Q: What is the target, and where does the binder sit on it?

A: It is a bacterial response regulatory domain-containing protein, possibly just one domain of it. The binder, a nanobody, is modelled against a mostly helical surface and an adjoining loop. Every structure and binding outcome here comes from prediction rather than measurement.

Q: I'll number residues sequentially along each chain, without an antibody scheme.

The target: MKLRSILLIDDNEADNFLHKLVIRDAGCTEQVVAVNGGQEALDYLRQAEEGLHSPPDLIFLDINMPGMDGWEFLEEYKKMQVARENQIVAVMLTTSPNPDDQEKAKQIPEISRYVNKPLSQLILEEIIREFFPGRC

The starting nanobody: QVQLQESGGGLVQAGGSLRLSCAASGSTFIFDIMGWYRQAPGKEREFVAAITSRGSTGYRDSVKGRFTISRDNAKNTVYLQMNSLKPEDTAVYYCAAYKLLWDDNYVYWGQGTQVTVSS

This is the structural model for those sequences.
Amino acid sequence: MKLRSILLIDDNEADNFLHKLVIRDAGCTEQVVAVNGGQEALDYLRQAEEGLHSPPDLIFLDINMPGMDGWEFLEEYKKMQVARENQIVAVMLTTSPNPDDQEKAKQIPEISRYVNKPLSQLILEEIIREFFPGRC
Amino acid sequence: QVQLQESGGGLVQAGGSLRLSCAASGSTFIFDIMGWYRQAPGKEREFVAAITSRGSTGYRDSVKGRFTISRDNAKNTVYLQMNSLKPEDTAVYYCAAYKLLWDDNYVYWGQGTQVTVSS
Repeated sequence: MKLRSILLIDDNEADNFLHKLVIRDAGCTEQVVAVNGGQEALDYLRQAEEGLHSPPDLIFLDINMPGMDGWEFLEEYKKMQVARENQIVAVMLTTSPNPDDQEKAKQIPEISRYVNKPLSQLILEEIIREFFPGRC
Repeated sequence: QVQLQESGGGLVQAGGSLRLSCAASGSTFIFDIMGWYRQAPGKEREFVAAITSRGSTGYRDSVKGRFTISRDNAKNTVYLQMNSLKPEDTAVYYCAAYKLLWDDNYVYWGQGTQVTVSS
């Protein structure tokens, strides 16, 4: 059974396009939604709390975004009902590992994995096997 | 060492067509994604189209229906057929190829080919 949706949170339009292609090839979700920043992501998730659509099963979150960055998004996200009432897997994406960021991510219970961009089909399949066994 | 070489650019009248090619050399593997970006003077480089090794394609909205991306995995070559060209398509077009591994990802860029569309 496929995931209902995957949410991509990234201000980089090209990365969102590439990740949609990787996810489409894997055939593991009914829908991929891309938003262009942390605030847009919060707005999207609030709509799910209001019942306008289903919450995502899996989030891919870029760290470095203008305005609200990935860390700031997580501070607001953890307060949301959708985050507390759903088992949403959140994976952080980065273009270059930073030891301080890796250590910081380990201390955040909402983050399940920290991986390099671009997302590969191999990494996506591993995430699905680990966190969504029997699906995809 | 992997090298990407674009070809097929040039000057064309609005409404015309061009076919870009990008051949990869120095690689013993098939790239996971190959694609095209473009950069007009004074603007940031922007995504145009990409294609996966399995044939899934994606396009920038402004080129959908006019541009077609394809690839030949045996030749490690990606193509961009550009029809109904407009002056706003004028840019340097860059080939990109991605090899996506477990914790290492590699992106390779070509040197670019100029496309100029006159009105």

What happens to binding in the first trial, the variant with L100->I and N105->L?

A: It is predicted to go down sharply. In the starting binder's CDR3, L100 rests against target P118 and S120, while N105 touches P118 and hydrogen-bonds to the target backbone at K117 and P118. The variant cannot be placed reliably. Leucine's side chain cannot make those hydrogen bonds, which may explain the loss, but neither swap is tried alone.

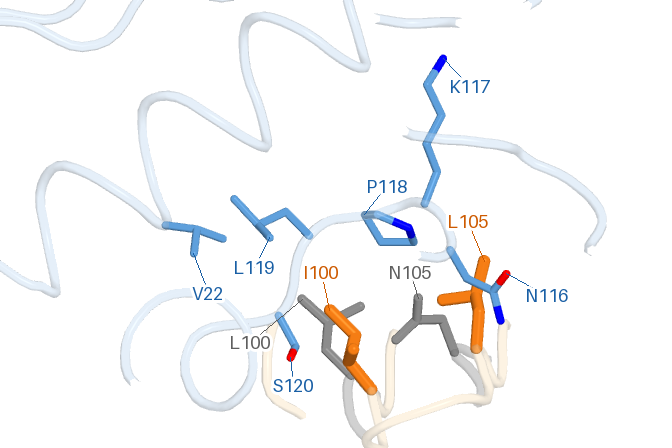
Binder swaps L100->I and N105->L with target V22, N116, K117, P118, L119 and S120, showing old side chains in gray, new ones in orange and target residues in blue. Each close-up shows one of several predicted models, with close polar atoms joined by dashes; a bond that most other predictions lack is treated as absent in the text.

Q: R54->D: keep or toss, binding-wise?

A: Toss; predicted binding worsens greatly. Binder R54, in CDR2, lies against target D25, and with aspartate there no dependable complex emerges. Repulsion between two neighbouring negative charges is a plausible cause.

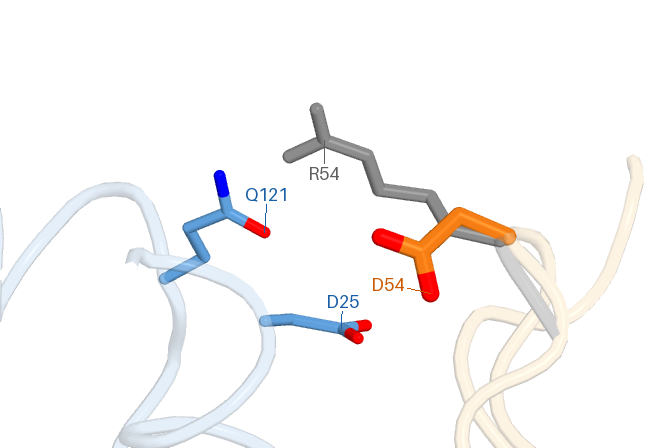
R54->D laid onto the earlier design's pose, with target D25 and Q121.

Q: Consider I33->V. Does it raise, lower or preserve binding?

A: It lowers it, by prediction. Binder I33, in CDR1, makes a hydrophobic contact with target L18. The variant's placement is uncertain, but valine, one carbon smaller, may not reach that leucine as well.

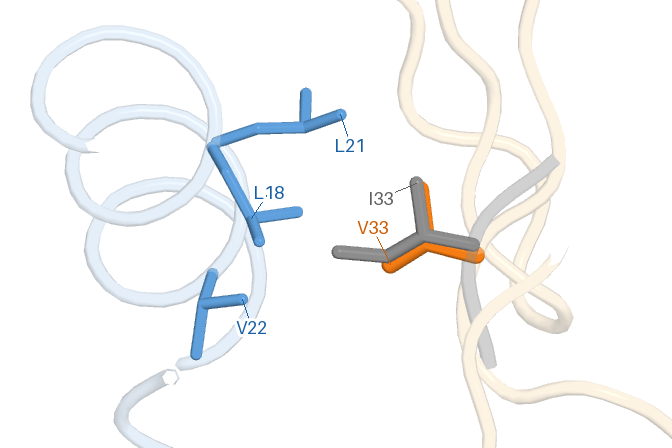
I33->V with target L18, L21 and V22.

Q: Is binding lower or higher after Y98->T?

A: Much lower, as modelled. Binder Y98, in CDR3, also leans on target L18, and the threonine variant finds no convincing position. A small polar side chain probably cannot cover the leucine as a broad ring does.

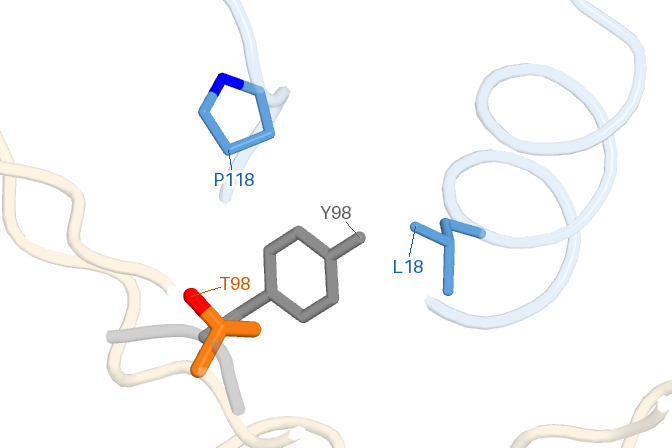
Y98->T with target L18 and P118.

Q: How would you rate T57->M together with W102->Y?

A: Beneficial, most likely, and the pair becomes the running best. Binder position 57, in CDR2, makes a backbone hydrogen bond to target R24 with either residue. In CDR3, Y102 retains tryptophan's contacts with target I123 and E126 and adds a hydrogen bond to E126. This trial alone cannot divide the credit.

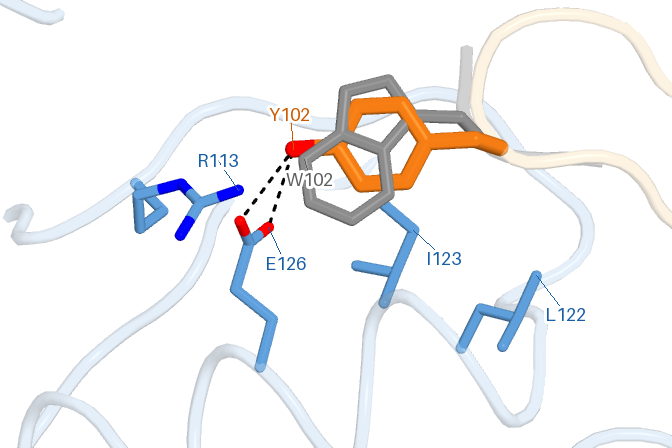
W102->Y with target R113, L122, I123 and E126.

Q: Does R54->L make this a better or a worse binder?

A: A better one, by prediction, so L54 joins the running best. Like arginine, it sits against target D25. Giving up a positive charge beside an acid might seem costly, but the arginine shows no salt bridge there. A compact side chain may simply fit better, though the contacts don't explain the gain.

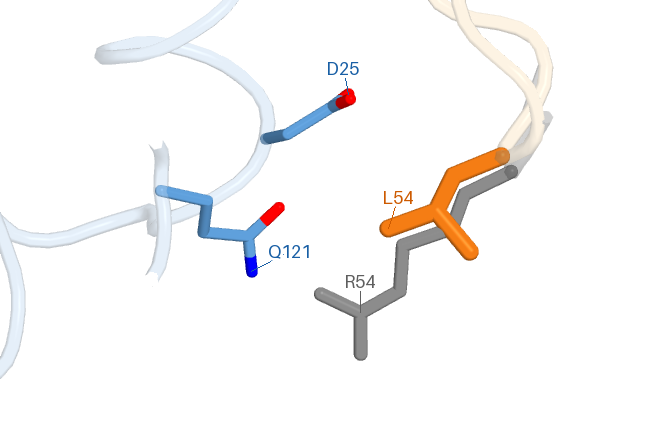
R54->L with target D25 and Q121.

Q: What happens to binding with the reverse swap Y102->W?

A: It likely goes down, so Y102 stays. In the running best, the tyrosine touches target L122, I123 and E126 and hydrogen-bonds to E126. Tryptophan keeps only the two hydrophobic partners. This isolates position 102 and suggests that tyrosine contributes to the earlier paired gain.

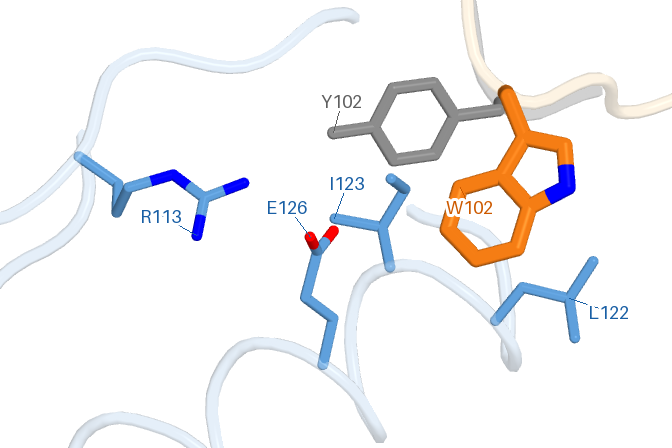
Y102->W with target R113, L122, I123 and E126.

Q: Keep or toss S56->F?

A: Toss; computed binding is far worse. Binder S56, in CDR2, hydrogen-bonds to target D25, and the variant has no trustworthy pose. Phenylalanine removes the hydroxyl and probably crowds the acid with a bulky nonpolar ring.

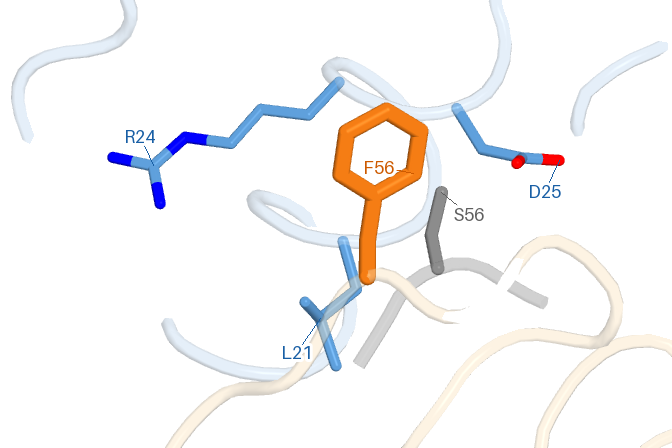
S56->F with target L21, R24 and D25.

Q: Consider L54->Y. Does it raise, lower or preserve binding?

A: It lowers predicted binding, and L54 stays. Both side chains contact target D25, so the contacts offer no clear reason. The larger, stiffer ring may suit the space less well.

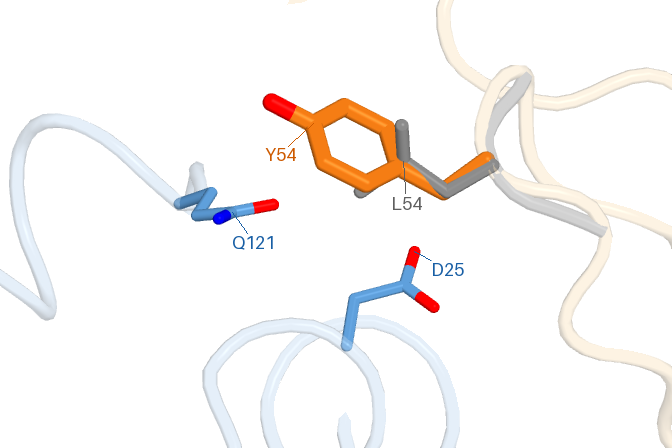
L54->Y with target D25 and Q121.

Q: Is binding lower or higher after Y102->L?

A: Neither; it is predicted to be essentially the same, and the running best keeps Y102. Leucine touches target L122 and I123 but loses E126, hydrogen bond included. Tryptophan loses the same contacts and fares worse, so that bond alone cannot explain the ranking. Fit against the hydrophobic pair may matter more, with tryptophan perhaps too bulky.

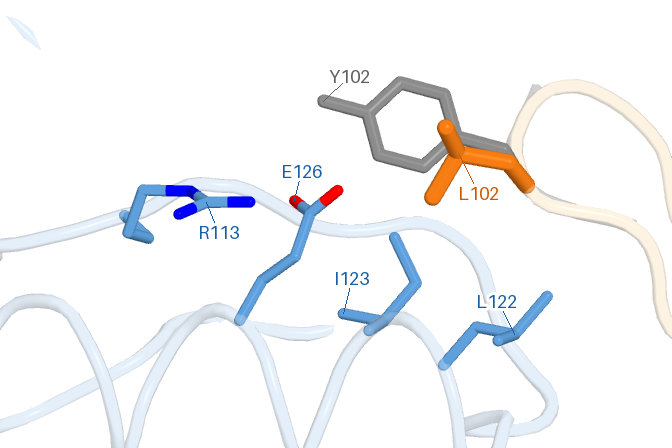
Y102->L with target R113, L122, I123 and E126.

Q: How would you rate A50->W combined with L101->T?

A: Very harmful, most likely. Binder A50, in CDR2, only grazes target L18 and L21, and L101, in CDR3, just brushes target S120. With both swaps, the binder cannot be positioned with confidence. Light contact need not mean spare room, so tryptophan may collide with the helix, but the two effects are not separated.

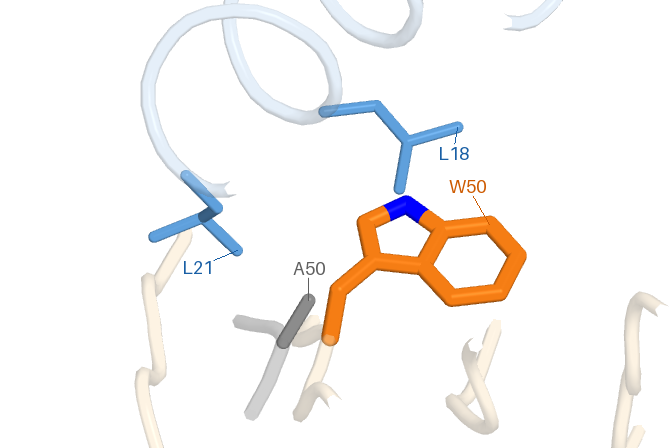
A50->W with target L18 and L21.

Q: Does Y98->L give a better or a worse binder?

A: A far worse one, as modelled. Tyrosine's contact with target L18 gives way to a complex too uncertain to read. Since leucine and threonine both fare badly, hydrophobicity alone seems insufficient, and the ring's shape or reach probably matters.

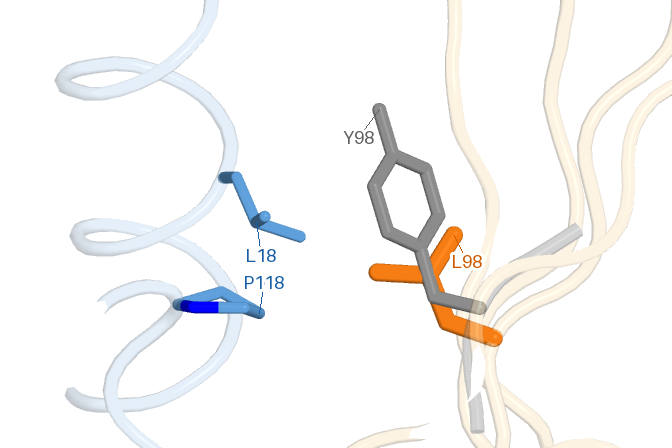
Y98->L with target L18 and P118.

Q: What happens to binding in the variant with T52->S and M57->T?

A: It likely stays put, and neither swap is carried forward. At binder position 52, in CDR2, serine preserves threonine's hydrogen bond to target D25 but loses its contact with target L21. T57 lacks the backbone hydrogen bond to target R24 here, and only skims that residue and L21. Those lost contacts look dispensable, although the swaps could offset each other.

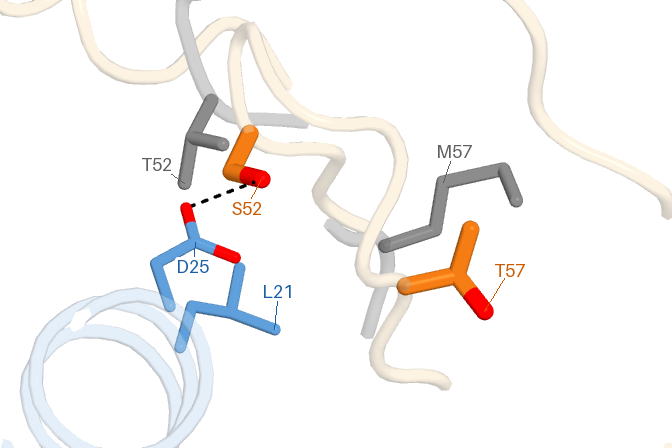
T52->S and M57->T with target L21 and D25.

Q: Y98->F: keep or toss?

A: Toss; predicted binding worsens, though without the large drop seen with threonine or leucine. Phenylalanine still meets target L18, but the binder's framework Y37 loses its contact with target A14. The ring appears to do much of the work, while the hydroxyl may help seat the binder, despite showing no hydrogen bond to the target.

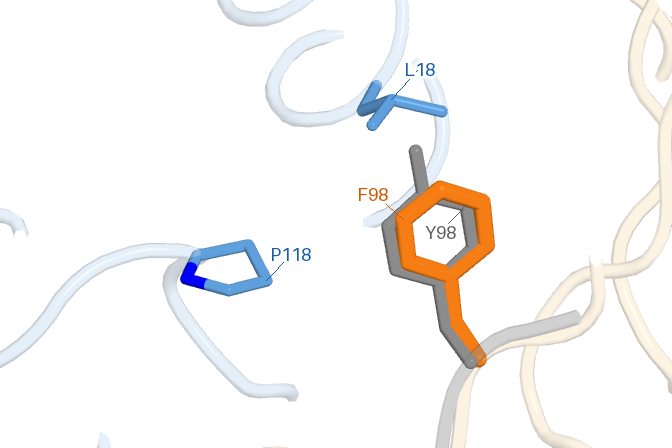
Y98->F with target L18 and P118.

Q: Consider L101->G. Does it raise, lower or preserve binding?

A: It raises it, by prediction, and G101 enters the running best. Where leucine makes only a glancing contact with target S120, glycine forms a backbone hydrogen bond to it. Glycine's flexibility may let CDR3 bend into a shape that allows this bond.

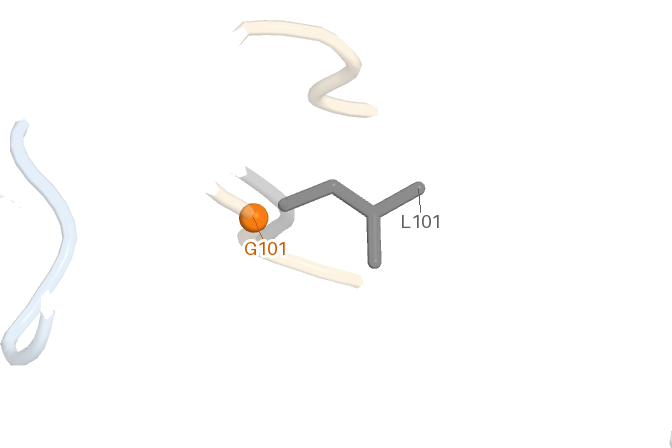
L101->G, with no target residue near enough to be drawn.

Q: Which design ranks best overall?

A: The one carrying R54->L, T57->M, L101->G and W102->Y. It is predicted to bind far better than the start, with moderate confidence in its modelled interface.

Its sequence: QVQLQESGGGLVQAGGSLRLSCAASGSTFIFDIMGWYRQAPGKEREFVAAITSLGSMGYRDSVKGRFTISRDNAKNTVYLQMNSLKPEDTAVYYCAAYKLGYDDNYVYWGQGTQVTVSS

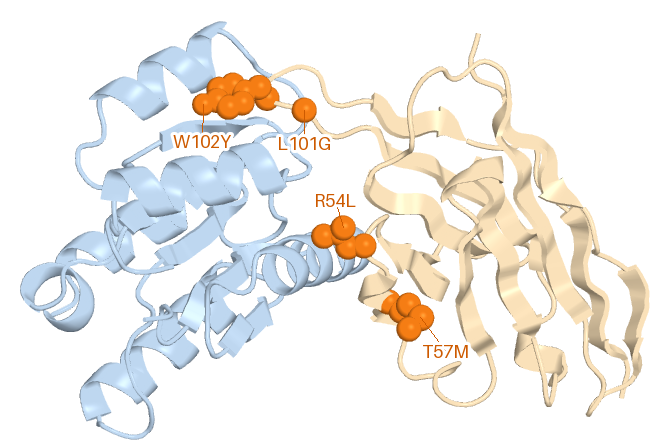
The whole final complex, with the target in pale blue, the binder in pale orange and side chains that differ from the start as orange spheres.

Q: So what does this target want from a binder?

A: The predictions favor covering target L18 with binder I33 and an aromatic ring at 98, preferably tyrosine. Around target D25, they favor small hydroxyl side chains at binder 52 and 56, with leucine at 54. Along the target's K117 to S120 loop, the favored binder has L100 for packing, and G101 and N105 for hydrogen bonds. Tyrosine or leucine at binder 102 suits the patch around target I123.

The framework also takes part, with Y37 and F47 against target A14, F47 against target F17, and R60 in a salt bridge with target E13, though no trial varies them.

The predictions argue against an acid at binder 54, a bulky ring at 56, trimming 33, removing the ring at 98, and tryptophan at 102. They also disfavor L100->I with N105->L, and A50->W with L101->T, each judged only as a pair.